Fitting a minibinder to a plant diphosphoinositol-polyphosphate diphosphatase

How can a small helical protein hold a surface that is partly oily and partly charged? This site on diphosphoinositol-polyphosphate diphosphatase, from a Pentapetalae plant, combines exposed hydrocarbon, open loop backbone and basic side chains. A binder has to cover the first while finding polar partners for the others. The structures and effects on binding described here are a model's presumably sensible estimates, and none has been measured.

The target's sequence: MSLVLDLEEDCDDHILLPPTNFYAVEHNCIYRSGFPQPTNFSFLNSLNLRSIIYLCPEPYPKANVEFLRINNINLFQFRIDGTKEVISSDIITEALRVIIDVRNHPVLIHCKRGKHRTGCLVGCLRKLQKWCLSDVVEEYKHFAGIKWRETDVKFLESFDVSCT

The starting binder, 83 residues long: MLEEFKRTYEKILEIFEEFRDTGSARTYRRLKRALVKLAKAIIAEIGSGAMTGEEREEALDLEEQIVELFEMGEERAEEVARQ

This is the structural model for those sequences.
Amino acid sequence: MSLVLDLEEDCDDHILLPPTNFYAVEHNCIYRSGFPQPTNFSFLNSLNLRSIIYLCPEPYPKANVEFLRINNINLFQFRIDGTKEVISSDIITEALRVIIDVRNHPVLIHCKRGKHRTGCLVGCLRKLQKWCLSDVVEEYKHFAGIKWRETDVKFLESFDVSCT
Amino acid sequence: MLEEFKRTYEKILEIFEEFRDTGSARTYRRLKRALVKLAKAIIAEIGSGAMTGEEREEALDLEEQIVELFEMGEERAEEVARQ
Repeated sequence: MSLVLDLEEDCDDHILLPPTNFYAVEHNCIYRSGFPQPTNFSFLNSLNLRSIIYLCPEPYPKANVEFLRINNINLFQFRIDGTKEVISSDIITEALRVIIDVRNHPVLIHCKRGKHRTGCLVGCLRKLQKWCLSDVVEEYKHFAGIKWRETDVKFLESFDVSCT
Repeated sequence: MLEEFKRTYEKILEIFEEFRDTGSARTYRRLKRALVKLAKAIIAEIGSGAMTGEEREEALDLEEQIVELFEMGEERAEEVARQ
């Protein structure tokens, strides 16, 4: 018999399902995740998002577009091919300018799994925030898991924040 | 913790099967709360840095299964509402 399943009744906010790989990068300002599905939209609404940074080259799905429209959320799409091992520093620089503009906060950053493209962008943000490189790489690897890429680490090492 | 999460997921599958079979609003509420509670526990454990890379990858896969099961619950609930 299961003694306690950790299934205690509580208020309705305990039925809002977060997207995969969800994390608050900066308290109440910057979030990251994998690809939000419609079942995650109530959770995203609870974050009071102003904007989403979408890093995939594919068009945002119709359900996600409608969610943004209803909730007046701005979409910033930066098309980064997930199969390419080399990420453009120009695209990352443009995305960083969106992130540091407080008028876009709260902002959610996501790609497909919330690992590589999201991790590179967040890692470059950490460099802008003056994190030492070892901490930047450690955070990137943490969210990428065993699928971390040496080319992503080299990108983080070489990214020039002075152009931002 | 990963094995505990997996065992909890297996128990939630039993709640889903009960909801699928009965359409009970109480069972549906139990299902949703259980899935959300488990998802938040996994997120917290991943964020803590306590997992190995392989364990974290399995935990992320489990998060995906939770999302899928939640969607299946929503689909079943819509079917019940039409009856």

The binder meets the target with its second and third helices. Every swap changes a binder residue, and each design is built on and compared with the template, the best design so far.

What does I46→V do in helix 2? It is predicted to stabilize the complex. Valine keeps the backbone hydrogen bond to the target's H142 and now packs against that residue too. With one carbon fewer, it may settle more closely against the target. This design becomes the template.

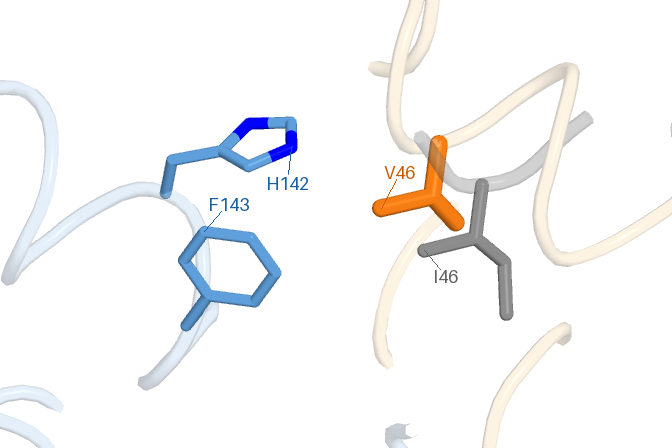
I46→V beside the target's H142 and F143, with the old side chain in gray, the new one in orange and target residues in blue. Throughout, dashed lines are the polar contacts of just the one model drawn; the discussion ignores those that don't recur across predictions.

How does R29→I/E63→Y fare? It comes out far behind in the prediction, with no reliable placement on the target. R29, in helix 2, only grazes the target's D10, whereas E63, in helix 3, lies against the target's T20 and hydrogen-bonds to its N21 backbone. A bulky tyrosine may not reproduce that fit, though either swap could be responsible. Neither is kept.

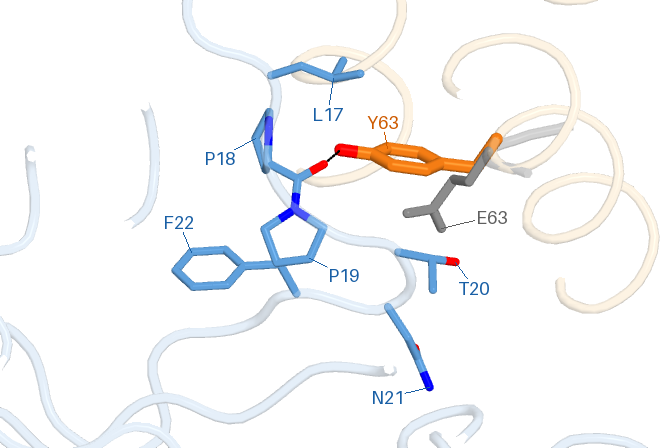
E63→Y and the target loop from L17 to F22.

What follows from K32→M/V46→Q, both in helix 2? The modelled interaction gets weaker, and the template stands. Methionine rests on the target's I15 just as lysine does. Glutamine retains the backbone bond to the target's H142 but gives up valine's packing, perhaps being too long and polar here. Contacts also shift elsewhere, with the binder's K40 losing its bond to the target's D13 backbone.

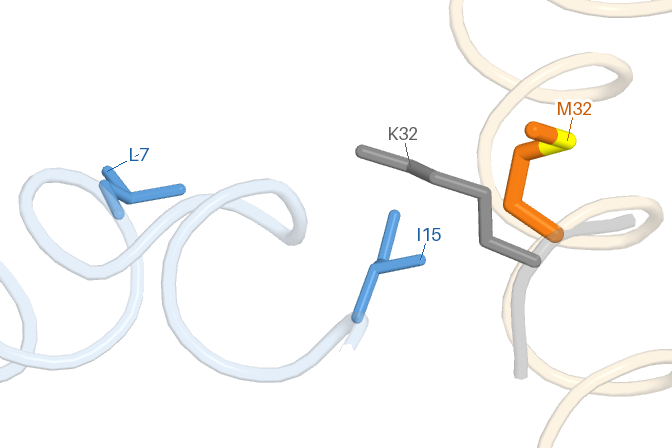
K32→M with the target's L7 and I15.

And Y28→F/L35→M/R56→Q/F70→W? The set is a predicted loss and is dropped. In helix 2, positions 28 and 35 still have little or no target contact. In helix 3, glutamine trades the template arginine's hydrogen bond to the target's N21 for one to the H142 backbone, and tryptophan spreads from the target's L17 onto I15 and T39. Meanwhile, the binder's K40 and E74 lose their hydrogen bonds to the target, which may offset the wider packing.

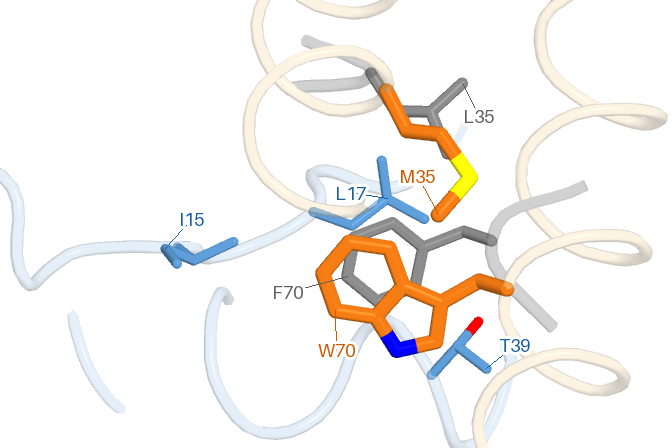
F70→W and L35→M, shown with the target's I15, L17 and T39.

What about R56→V on its own? This design comes out ahead in the prediction and is the new template. The hydrogen bond to the target's N21 goes, and valine packs on its G145 instead. The binder's V46 also reaches the target's F143, and the binder's E54 reaches I146. Glycine has no side chain, so a compact nonpolar neighbor can plausibly approach closely and draw nearby residues in.

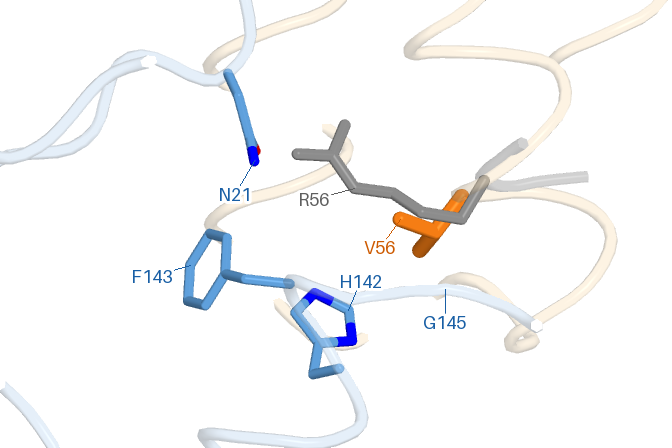
R56→V among the target's N21, H142, F143 and G145.

What happens with L35→R in helix 2? The result is a large predicted loss, leaving no trustworthy docked structure, and leucine stays. Since it only brushes the target's L17, interface contacts do not explain this. Leucine may support the binder's own core, where a charge would be costly.

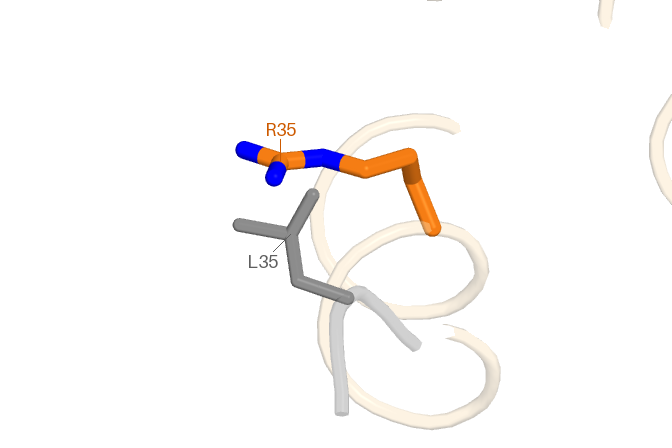
L35→R, with no target residue near enough to draw.

Where does L60→S/Q65→K in helix 3 lead? The modelled interaction gets stronger, and both swaps join the template. Leucine packs on the target's N21, while serine hydrogen-bonds to N21 and K115, so a small hydroxyl seems to suit these polar neighbors. The binder's I43 and V46 now reach the target's Y23, and its G53 forms a backbone-to-backbone bond with the target's I146, although E54 slips off that residue. Position 65 has no lasting target contact either way, but the two swaps are not tested separately.

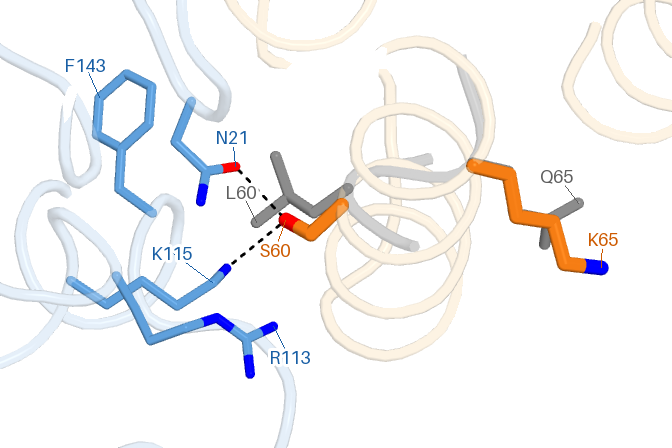
L60→S and Q65→K, shown with the target's N21, R113, K115 and F143.

What is the effect of V36→A in helix 2? It is predicted to destabilize the complex, so valine remains. Valine touches four consecutive target residues, H14, I15, L16 and L17, and alanine reaches only I15. The two missing methyl groups probably leave this largely oily stretch underfilled, despite new packing between the binder's K40 and the target's P18.

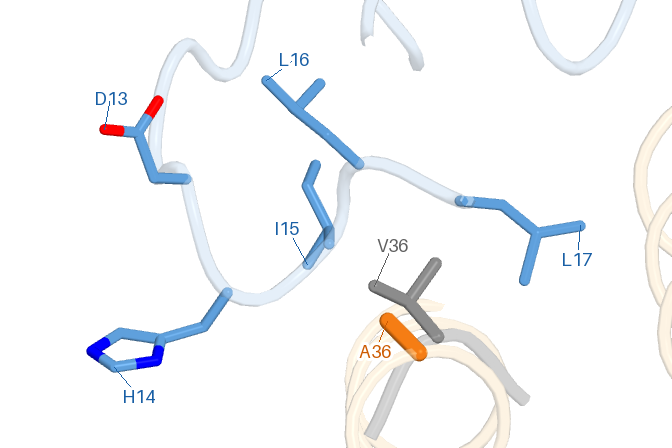
V36→A beside target residues D13 to L17.

How about A25→P in helix 2? The prediction is essentially unchanged, and the template keeps alanine. Neither residue makes steady contact with the target. Proline often disrupts helices, but it may be tolerated this near the start of one.

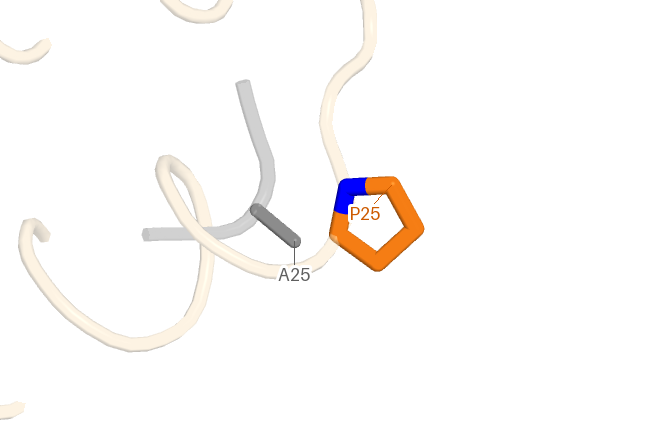
A25→P, with no target residue within drawing range.

What comes of R33→K/K40→E/I43→L/E63→L? The modelled interaction gets much weaker, the binder's position becomes uncertain, and all four are discarded. In the template, R33 lies on the target's H14, K40 forms a salt bridge and a hydrogen bond with its D13, and I43 covers its P18 and Y23. Glutamate at 40 would set one negative charge against another, and leucine at 63 lacks a polar group for the target's N21 backbone. Both are plausible causes, but neither is isolated.

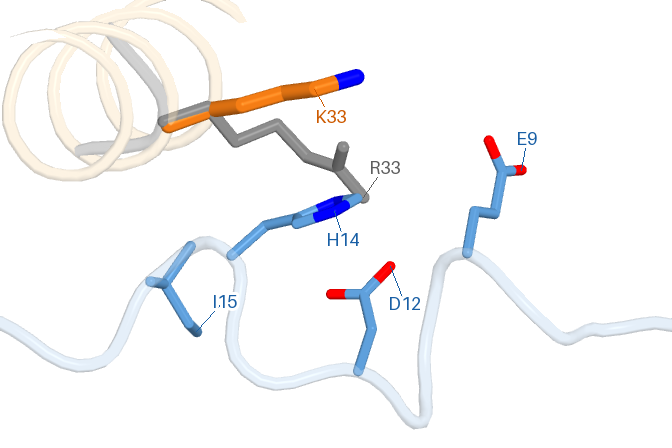
R33→K, overlaid on the template's pose, with the target's E9, D12, H14 and I15.

How does K11→E/G47→E/E54→Q/E71→T turn out? It is a predicted gain, and all four are carried forward. At the end of helix 2, glutamate packs on the target's Y23, which glycine hardly reaches. In helix 3, glutamine 54 settles on the target's I146, while threonine 71 loses most of the contact with its T39. Position 11, in helix 1, has no steady target contact. The new packing may explain the gain, since even polar side chains offer hydrocarbon along their length, but no single swap can take the credit.

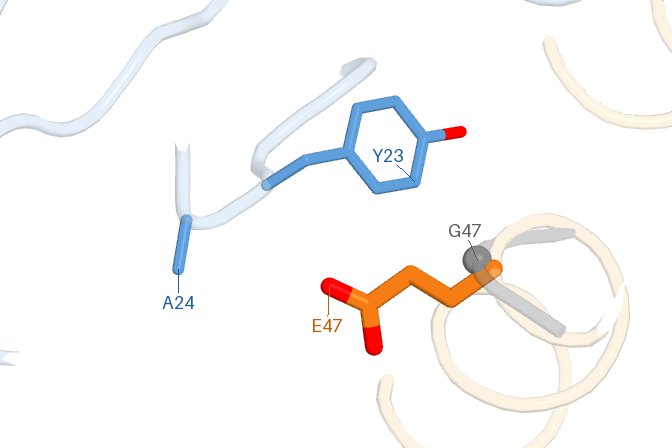
G47→E next to the target's Y23 and A24.

What does V36→D/I43→W bring to helix 2? A large predicted loss follows, with no dependable binding arrangement, and the template holds. Aspartate would put a charge against the target's H14 to L17 stretch. Tryptophan may crowd the target's P18, F22 and Y23, all of which isoleucine now touches. Either could account for the result.

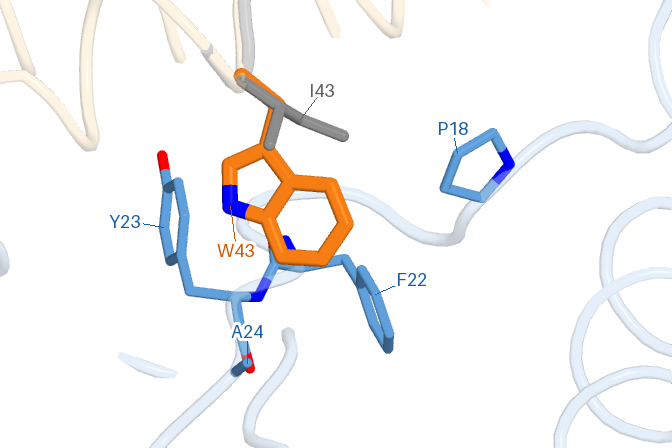
I43→W, overlaid on the template's pose, with the target's P18, F22, Y23 and A24.

What about E64→N in helix 3? It comes out about level in the prediction and is not adopted. A salt bridge to the target's R113 gives way to a hydrogen bond with its T20. The binder's E57 and D61 also release R113, but new bridges link binder E57 to target K115 and binder R33 to target D12. These exchanges may roughly cancel.

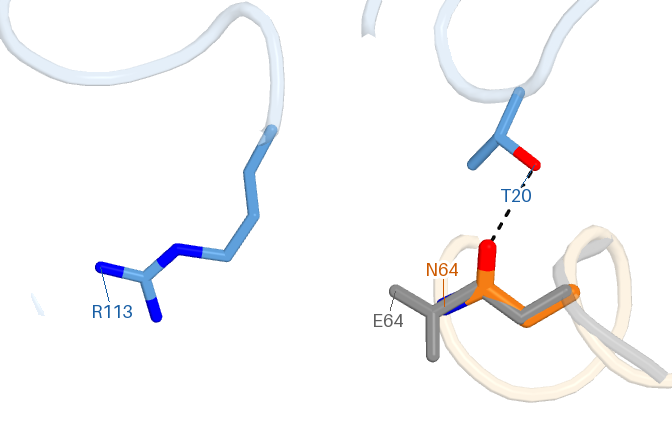
E64→N with the target's T20 and R113.

How does V36→S compare? The design falls behind in the prediction, and valine is retained. Serine hydrogen-bonds to the backbone of the target's H14 and L16, yet of valine's four packing partners it keeps only I15. As with alanine, the likely cost is lost nonpolar bulk, which the new bonds do not appear to repay.

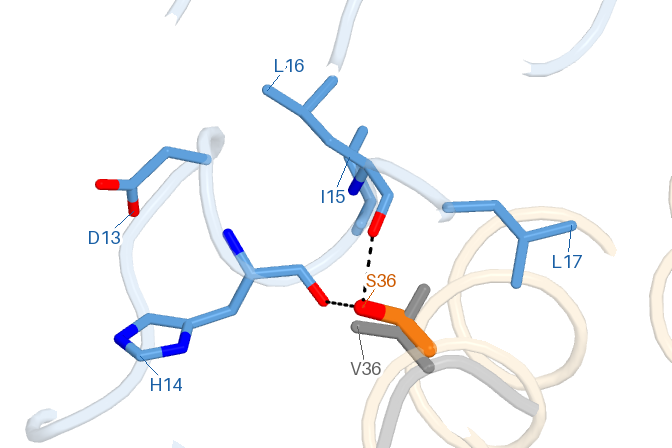
V36→S beside target residues D13 to L17.

And L35→V/I43→F/E47→F/E74→Q? Together they are predicted to destabilize the complex severely, no convincing pose emerges, and none is kept. In the template, I43 and E47 both rest on the target's Y23, so two phenylalanines may overfill that space. Valine 35 could disturb the binder's core, and glutamine 74 could alter the hydrogen bond from helix 3 to the target's T39. The causes cannot be separated.

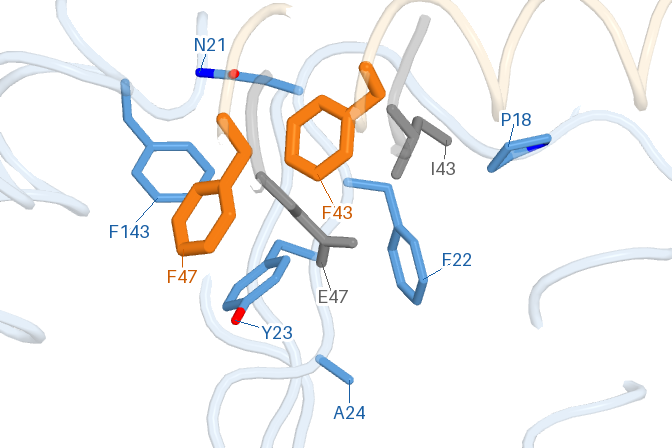
I43→F and E47→F with the target's P18, N21 to A24, and F143.

What does V46→Y/E63→A do? The modelled interaction weakens sharply, the binder's placement is unresolved, and the template is unchanged. Valine sits against the target's Y23 and F143, where another ring may not fit. Alanine is too short to take over glutamate's reach to the target's T20 and N21, and it has no polar group. The blame could lie with either swap.

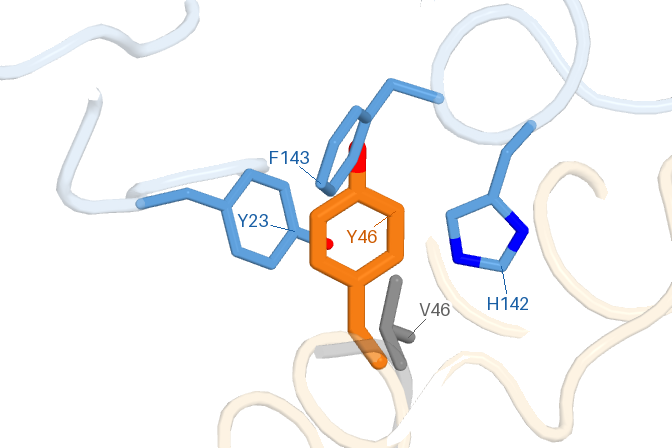
V46→Y, overlaid on the template's pose, with the target's Y23, H142 and F143.

The best design overall carries K11→E/I46→V/G47→E/E54→Q/R56→V/L60→S/Q65→K/E71→T. It comes out far ahead of the starting binder in the prediction, and its interface is modelled with confidence.

Its sequence: MLEEFKRTYEEILEIFEEFRDTGSARTYRRLKRALVKLAKAIIAEVESGAMTGQEVEEASDLEEKIVELFTMGEERAEEVARQ

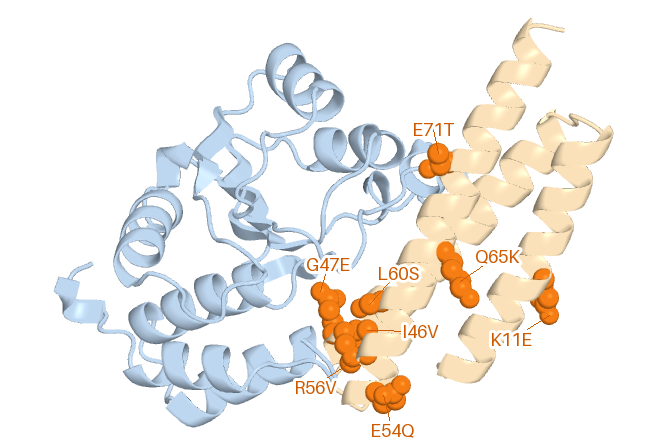
The final complex, with the target in pale blue, the binder in pale orange and side chains that differ from the start as orange spheres.

So what does this target want from a binder? The predictions favor compact, branched nonpolar side chains at the close contacts: binder V36 on the target's H14 to L17, V46 against its Y23 and F143, and V56 on its G145. The binder's I43 covers the target's P18, F22 and Y23, while binder I66, V67 and F70 surround the target's L17. At the edges, binder E47 and Q54 add packing on the target's Y23 and I146.

Polar parts of the site are best matched, in these models, by polar partners. The binder's S60 bonds to the target's N21 and K115, and its K40 and E63 bond to the target's D13 and N21 backbone. The acidic binder residues E57, D61 and E64 pair with the target's R113, and E57 also with K147, though E64 can become asparagine with little predicted change.

The predictions argue most directly against shrinking binder position 36 or putting arginine at 35. They also disfavor designs with aromatic rings at 43 or 46, an acid at 40 or a replacement for E63, but those swaps always come with others, so their individual costs remain uncertain.